Designing a minibinder against the disulfide-bond oxidoreductase YfcG

The target is YfcG from Synechococcales, or possibly one domain of it: MTITIYGGPQTRASMPRWYLEEKGIPYELVDIALSSGQNLQADFLSVNPFGKLPAMCDQSVTDAAGRPTTLFESGAILLHLAEHHGREATSSSEKSLISQWTHFANSTLAFAIFVPDQKTKILPRLLKQLNTQLSEGFLVGNTWGAADCAVTAYLAYIKLFFPNEDLSPYPQIDILIEETKRRPAYKKVMGIG

The starting minibinder, which is the first template: MSEESLKHFSHIEDPEFYSFLKRAADYFGLEFDDFVQALKDEGIDPSKASADEVAIYAIDYFF

The predicted pose of the binder on its target:
């Protein structure tokens, strides 16, 4: 395999793994044992100097010295996969839109879902706008891609981590989450969800 | 999960917040006690920190 995802056989590194499975891209999953401090050993720190998961190595994309690309941050990993393996991000405009949505997912949506003050004050307006956007199709182009992967993963986490959250005002999001949970690639990576 | 770890967040009066942290640890296959220790290692007192402060760290730790 030319692509290695560092995480675990379970739900760790689930967003990049979900993208790889949906796109049918071959990869190896390497389990990094946080409990034993494997994430702090020199061999893993050469992939991510901060010792965090997920991380990726791509042997098919090398620098001038022939060194493979190593990345951390799920959003950066997704953009790399979209550009080099995912048959999307074929224009500078598409790359920018994917970057916009992965940053939105990790820096805006995640905080609004998980930080209690923001969940009260910010999340309702974000969900209202996302419900409209998602009623019009995929976030970038005409097919499911990295932008949809990032945003939908966080939307699905609402039901997983806050099962009492009322999503009835956002029926397109509610439908999307339920459809996503039935996708073979999602089930494989996210488990029982 | 140790009994000591269960007591750390008792000052937060939102039972859904504690349940969120527990679900996140379980979902990602991580020990809740390790999350509590990671907070302490960053200088975040789990017996005093606001839910917002803990959640910001949890995003970084789990996601």
């Amino acid at each position: 395999m030319t692509i290695t995802i560092y995480g675990g056989p379970q739900t760790r590194a689930s967003m990049p793994r979900w993208y790889l499975e949906e796109k049918g891209i071959p990869y190896e999953l390497v389990d990094i044992a946080l409990s034993s401090g494997q994430n702090l050993q020199a061999d893993f720190l050469s992939v991510n100097p901060f010792g965090k998961l997920p991380a990726m190595c791509d042997q098919s994309v090398t620098d001038a010295a022939g060194r493979p690309t190593t990345l951390f941050e799920s959003g950066a990993i997704l953009l790399h996969l979209a550009e080099h393996h995912g048959r999307e991000a074929t224009s500078s405009s598409e790359k920018s839109l994917i970057s916009q949505w992965t940053h939105f997912a990790n820096s805006t949506l995640a905080f609004a879902i998980f930080v209690p003050d923001q969940k009260t004050k910010i999340l309702p307006r974000l969900l209202k706008q996302l419900n409209t956007q998602l009623s019009e199709g995929f976030l970038v182009g005409n097919t499911w891609g990295a932008a949809d992967c990032a945003v939908t993963a966080y939307l699905a986490y609402i039901k997983l981590f806050f099962p009492n959250e009322d999503l009835s005002p956002y029926p397109q999001i509610d439908i999307l989450i339920e459809e996503t949970k039935r996708r073979p690639a999602y089930k494989k990576v996210m488990g029982i969800g | 999960m140790s009994e000591e770890s269960l007591k750390h967040f008792s000052h937060i009066e939102d039972p859904e917040f504690y349940s969120f942290l527990k679900r996140a640890a379980d979902y990602f296959g991580l020990e809740f006690d390790d999350f509590v220790q990671a907070l302490k290692d960053e200088g975040i007192d789990p017996s005093k920190a606001s839910a917002d402060e803990v959640a910001i760290y949890a995003i970084d730790y789990f996601f």

All structures and outcomes described here come from computation, and none has been measured in an experiment.

Mutant 1. The binder takes two substitutions in helix 2, R to T at position 23 and Y to E at position 27. R23 hydrogen-bonds to the backbone of target F161 and lies against F161 and P163, while Y27 rests on target L160 and F161. Predicted binding is reduced, and the template stays. T23 still meets target L160 and F161 but makes no hydrogen bond, and E27 only grazes the target. A carboxylate is probably poor cover for this hydrophobic patch, though either substitution could contribute.

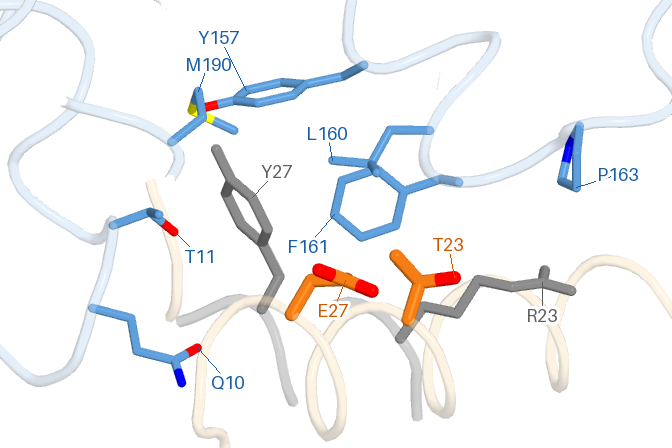
R to T at 23 and Y to E at 27 near target L160, F161 and P163, with old side chains gray, new ones orange and target residues blue. These views use one predicted model apiece and draw its polar contacts as dashes; the text goes by what most predictions agree on, which may be fewer bonds.

Mutant 2. The substitutions are F to Y at position 20 and D to A at position 52. F20 sits against target F114, F161 and F162. D52, in helix 4, contacts target V115 and D117 and hydrogen-bonds to the D117 backbone. Predicted affinity decreases sharply, so both are discarded. Y20 keeps the same neighbors, but A52 loses the hydrogen bond and hardly reaches the target. The cost may come from that loss, from placing a hydroxyl among nonpolar rings, or from both.

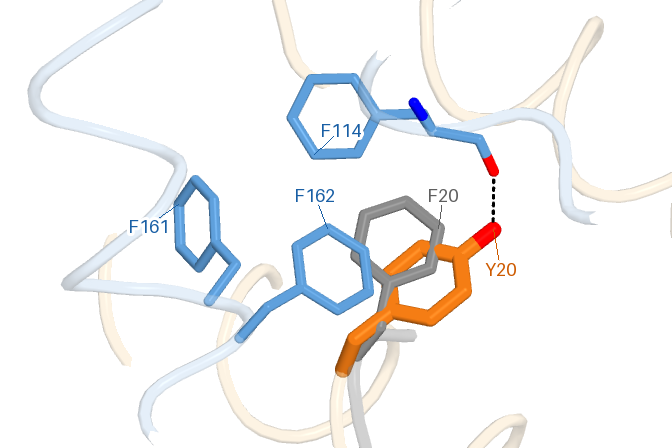
F to Y at 20, with target F114, F161 and F162.

Mutant 3. This mutant combines E to D at position 16, Y to A at position 18 and D to N at position 52. E16 hydrogen-bonds to target N164, Y18 has no steady target contact, and D52 sits near the like charge of target D117. Predicted binding is essentially unchanged, and the template is retained. The shorter D16 loses its hydrogen bond, while N52 keeps the bond to the target D117 backbone and adds one to its side chain. These effects may cancel, or each may be small.

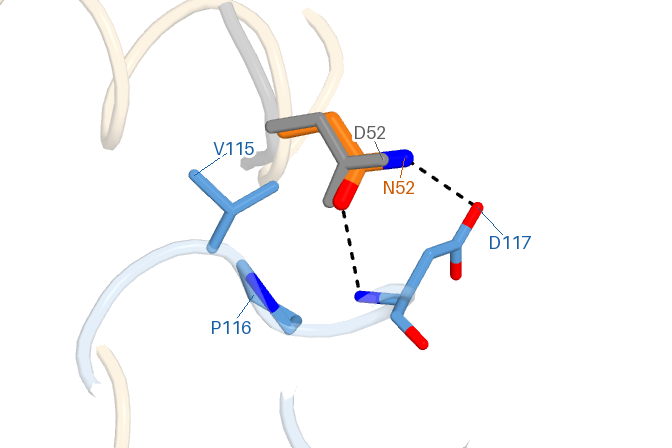
D to N at 52, with target V115, P116 and D117.

Mutant 4. D to N at position 52 now comes with L to E at position 30 and V to L at position 54. D52 faces target D117, L30 in helix 3 brushes target R12 and L34, and V54 makes no steady target contact. Predicted binding is improved, and this becomes the template. N52 again replaces charge repulsion with a hydrogen bond to target D117, and binder R23 shifts its bond to the target L160 backbone. Neither E30 nor L54 steadily touches the target. Because N52 brought no net gain in mutant 3, the other two may help indirectly, but the contacts do not show how.

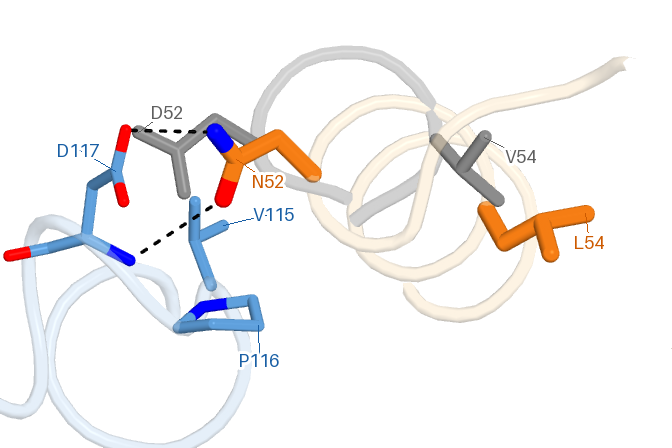
D to N at 52 and V to L at 54, with target V115, P116 and D117.

Mutant 5. Next come M to S at position 1 and A to G at position 55. M1 has no steady target contact, whereas A55, in helix 4, rests on target F114 and V115. The pair is predicted to boost binding, so the template now carries both alongside E30, N52 and L54. S1 also stays clear of the target, and G55 touches F114 and V115 only lightly. Removing a methyl group might let the helix settle more comfortably, but no new contact explains the gain, and the two effects cannot be separated.

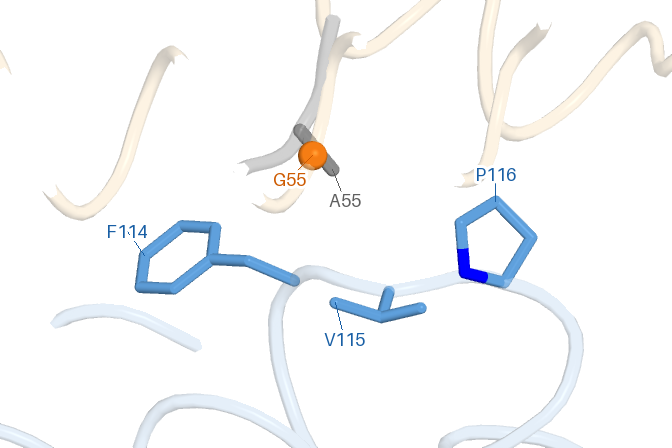
A to G at 55, with target F114, V115 and P116.

Mutant 6. The binder receives R to Y at position 23 and G to Q at position 55. R23 bonds to the target L160 backbone and leans on F161, and G55 skims target F114 and V115. Predicted binding is greatly reduced, leaving mutant 5 as the template. Y23 contacts target F161 and P163 without the hydrogen bond. Q55 presses on target V115 and P116, while binder F17 loses its contact with P116. A long side chain at 55 plausibly crowds this surface, although Y23 may share the blame.

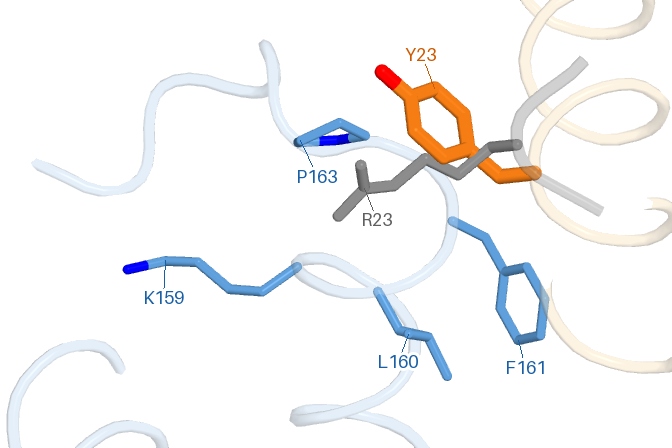
R to Y at 23, with target L160, F161 and P163.

Mutant 7. R to Y at position 23 is paired with F to K at position 28. R23 holds the target L160 backbone, and F28 lies against target Q10, T11 and F161. Predicted affinity falls steeply, and neither substitution is kept. Y23 retains only contact with target F161. K28 hydrogen-bonds to target T11 but gives up the ring's packing. A flexible, charged side chain seems a poor replacement beside F161, though its effect is not isolated.

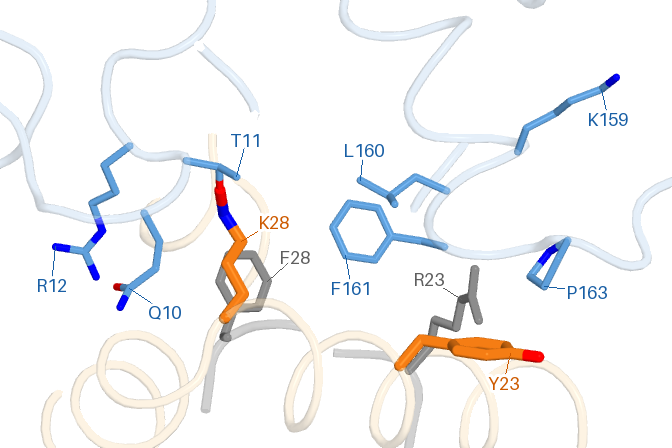
F to K at 28 and R to Y at 23, with target Q10, T11, L160 and F161.

Mutant 8. The substitutions are R to N at position 23, D to V at position 34 and N to D at position 52. R23 bonds to the target L160 backbone, D34 grazes target S35, and N52 bonds to both backbone and side chain of target D117. Predicted affinity stays about level, and the template stands. N23 bonds to the target F161 backbone, V34 rests on target L34 and S35, and D52 keeps the D117 backbone bond despite the nearby like charge. Preserving these backbone bonds may be why the substitutions are tolerated.

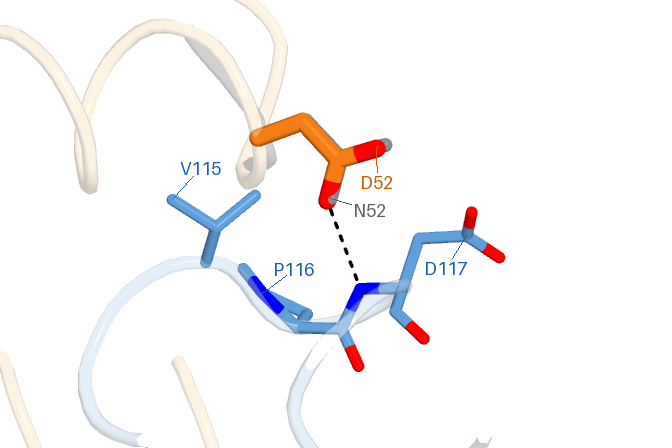
N to D at 52, with target V115, P116 and D117.

Mutant 9. Here the binder has E to N at position 31 and Y to F at position 61. E31 forms a salt bridge with target R12 and touches P9, while Y61 hydrogen-bonds to target R12 and lies against R12 and L34. Predicted binding is effectively unchanged, so neither is adopted. N31 hydrogen-bonds to target R12, and F61 stays on target L34. Neither the salt bridge nor the tyrosine hydroxyl appears essential, perhaps because related contacts remain.

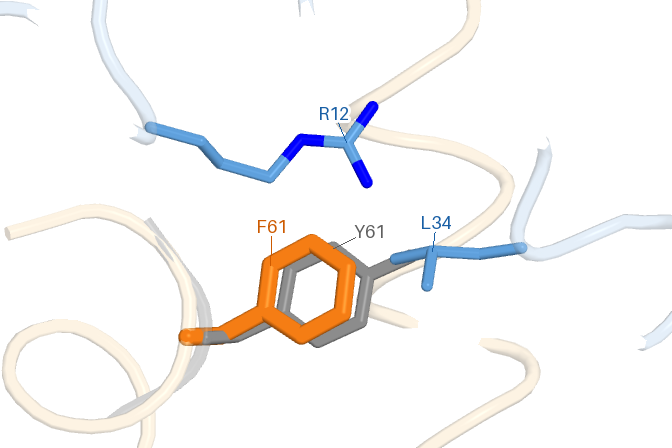
Y to F at 61, with target R12 and L34.

Mutant 10. This one has N to V at position 52 and F to Y at position 62. N52 hydrogen-bonds to target D117, and F62 bonds through its own backbone to target T11. Together they are predicted to diminish binding severely, and the template stays. Y62 keeps its bond and adds a backbone bond to target R12. V52 touches target V115 but cannot hydrogen-bond through its side chain. As in mutant 2, losing the link to D117 is the likelier cause.

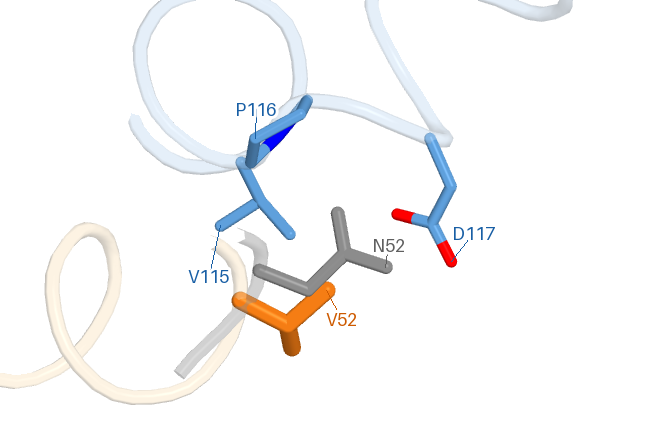
N to V at 52, with target V115, P116 and D117.

Mutant 11. R to K at position 23 accompanies N to D at position 52. The old residues hydrogen-bond to target L160 and D117, respectively. There is no clear change in predicted binding, and mutant 5 remains the template. K23 lies along target F161 and P163 without a hydrogen bond, while D52 preserves the bond to the D117 backbone. The bond from position 23 therefore looks dispensable, at least when a long, flexible side chain still covers F161.

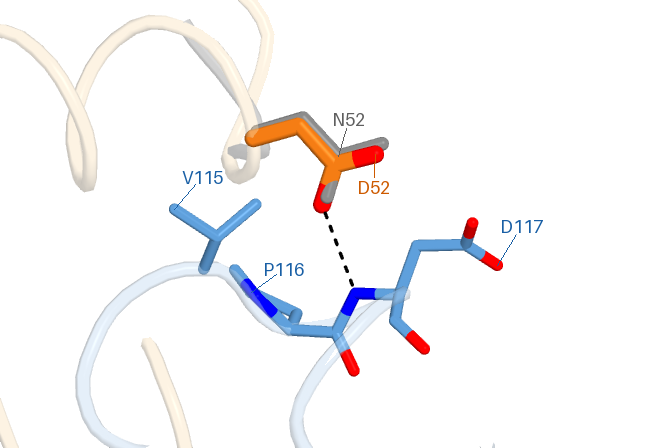
N to D at 52, beside target V115, P116 and D117.

Mutant 12. N to D at position 52 is combined with Y to F at position 61. N52 engages target V115 and D117, and Y61 engages target R12 and L34. Predicted affinity holds roughly steady, and the template is kept. D52 again bonds to the target D117 backbone. F61 lies against target R12 and L34 and bonds to R12 through its backbone. Backbone bonding at 52 and the ring at 61 seem to matter more than the charge or the hydroxyl.

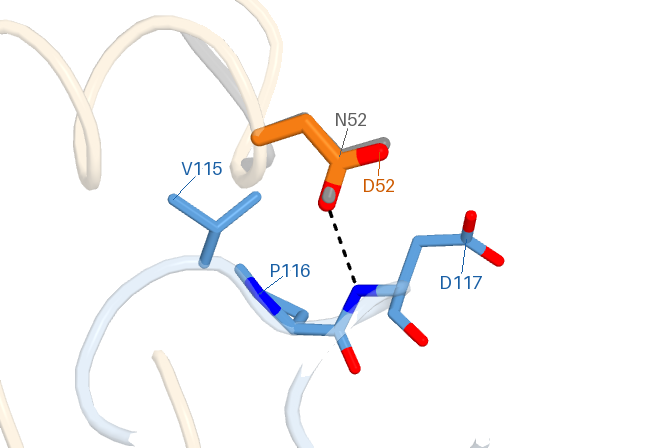
N to D at 52, near target V115, P116 and D117.

Mutant 13. The binder takes R to Y at position 23, F to N at position 28 and I to G at position 59. R23 and F28 both touch target F161, and I59, in helix 4, sits against target A110, F111 and F114. Predicted affinity decreases, so all are dropped. Y23 rests on target L160 and F161, but N28 and G59 make only faint contact, and binder D60 loses its salt bridge with target K52. Stripping away nonpolar bulk probably loosens the fit, though no single substitution can be blamed.

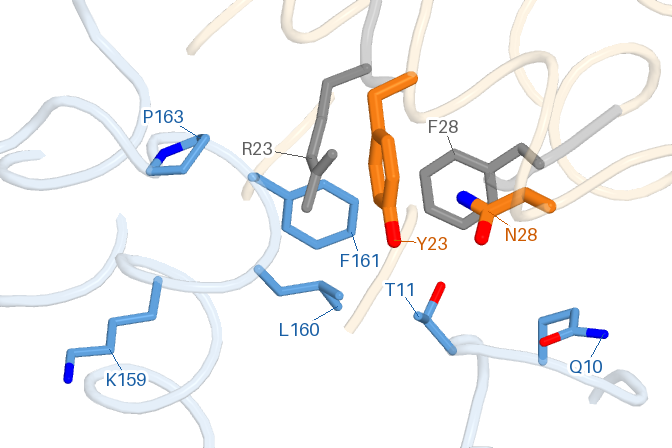
R to Y at 23 and F to N at 28, with target Q10, T11, L160 and F161.

Mutant 14. The substitutions are F to M at position 17 and F to H at position 62. F17 rests on target P116, and the F62 backbone bonds to target T11. They are predicted to diminish binding, and the template stays. M17 still meets P116, but H62 loses the backbone bond, and binder Y61 loses its bond to target R12. Phenylalanine at 62 may help position the end of helix 4, or methionine may cover the proline less well than a ring.

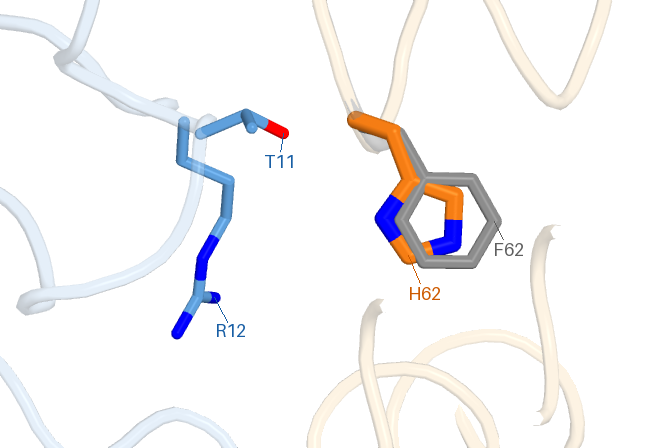
F to H at 62, with target T11 and R12.

Mutant 15. This mutant joins R to K at position 23, A to S at position 24 and A to L at position 51. R23 contacts target L160 and F161, A24 grazes target F161, and A51 grazes target P116. Predicted binding is reduced, and none is carried forward. K23 stays on F161 without a hydrogen bond, S24 and L51 remain marginal contacts, and binder Y61 loses its bond to target R12. Since K23 was tolerated in mutant 11, suspicion falls on S24 or L51, but their contacts offer no clear explanation.

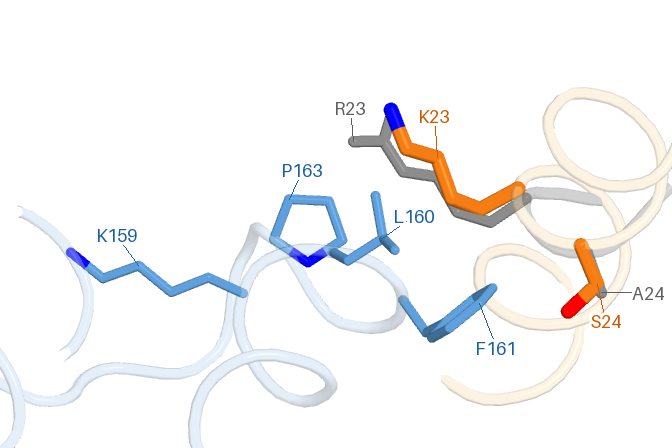
R to K at 23 and A to S at 24, with target L160, F161 and P163.

Mutant 16. F to M at position 20 comes with N to G at position 52. F20 spans target F114, F161 and F162, and N52 hydrogen-bonds to target D117. A large drop in predicted affinity follows, so the template is retained. M20 no longer reaches target F114, and G52 loses the bonds to D117. This fits the pattern of alanine and valine at 52, although thinner packing at 20 could also be costly.

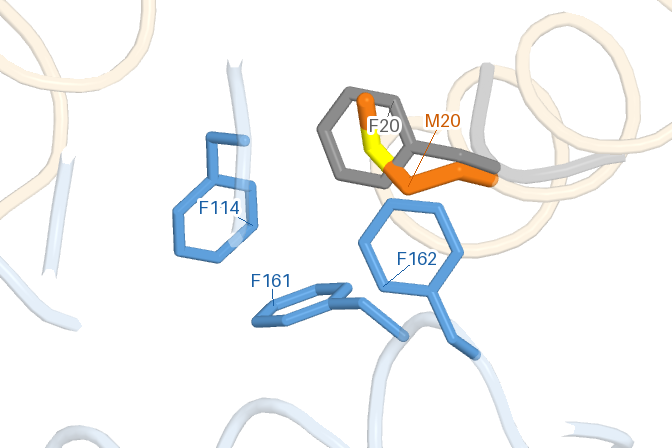
F to M at 20, with target F114, F161 and F162.

Mutant 17. The substitutions are F to Q at position 28, Y to Q at position 61 and F to I at position 63. F28 covers target Q10, T11 and F161, Y61 covers target R12 and L34, and the terminal F63 lies against target T11, F114, Y157 and F161. Predicted affinity decreases, and the template stays. Q28 hardly touches the target, Q61 makes only a backbone bond to target R12, and I63 moves to target M15. Lost aromatic packing is the likely cause, but its share at each position is unknown.

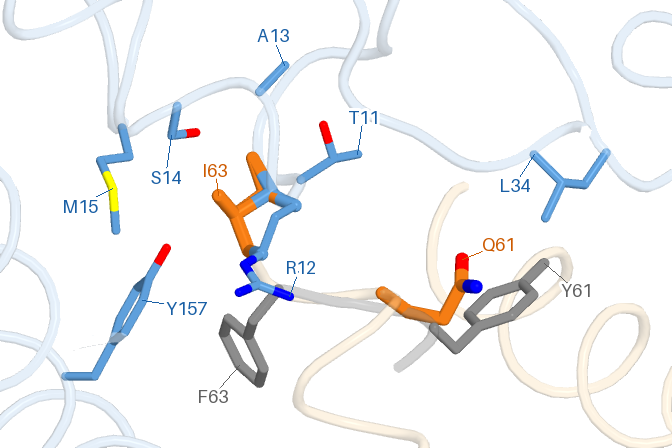
F to I at 63 and Y to Q at 61, with target T11, R12, M15, L34 and Y157.

The best design is mutant 5, which is predicted to bind far better than the start. It carries S1, E30, N52, L54 and G55, and its interface is modelled with confidence.

Final sequence: SSEESLKHFSHIEDPEFYSFLKRAADYFGEEFDDFVQALKDEGIDPSKASANELGIYAIDYFF

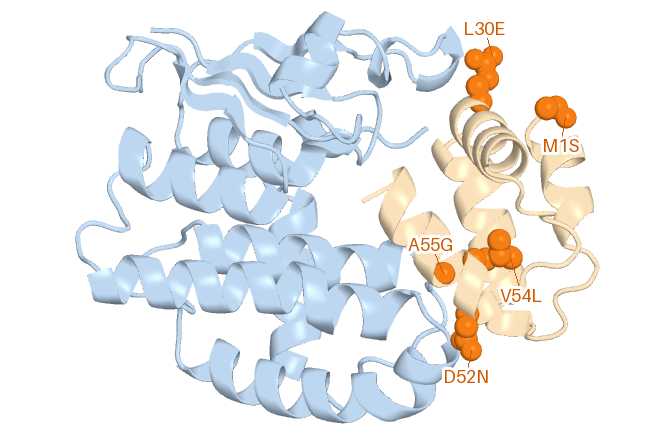
The final complex, with the target pale blue, the binder pale orange and side chains that differ from the start as orange spheres.

The predictions favor a binder that covers the target's hydrophobic surface around F111, F114 and F161 with large nonpolar or aromatic side chains. Binder F20, Y27, F28, I56, I59 and F63 do this, with F17 on target P116 and D60 pairing with target K52. At position 52 they favor asparagine or aspartate, either of which can hydrogen-bond to the target D117 backbone. Position 55 seems best kept very small, position 61 aromatic against target L34, and position 62 as phenylalanine. There is more latitude at 23, where arginine, lysine and asparagine are all tolerated, and at 31, where glutamate or asparagine can engage target R12.

The predictions disfavor mutants with alanine, valine or glycine at 52, glutamine at 55, tyrosine at 23, tyrosine or methionine at 20, glycine at 59, or polar and charged replacements for the rings at 27 and 28. Every mutant changes several positions at once, so these are inferred preferences, best supported by the repeated patterns at 28 and 52.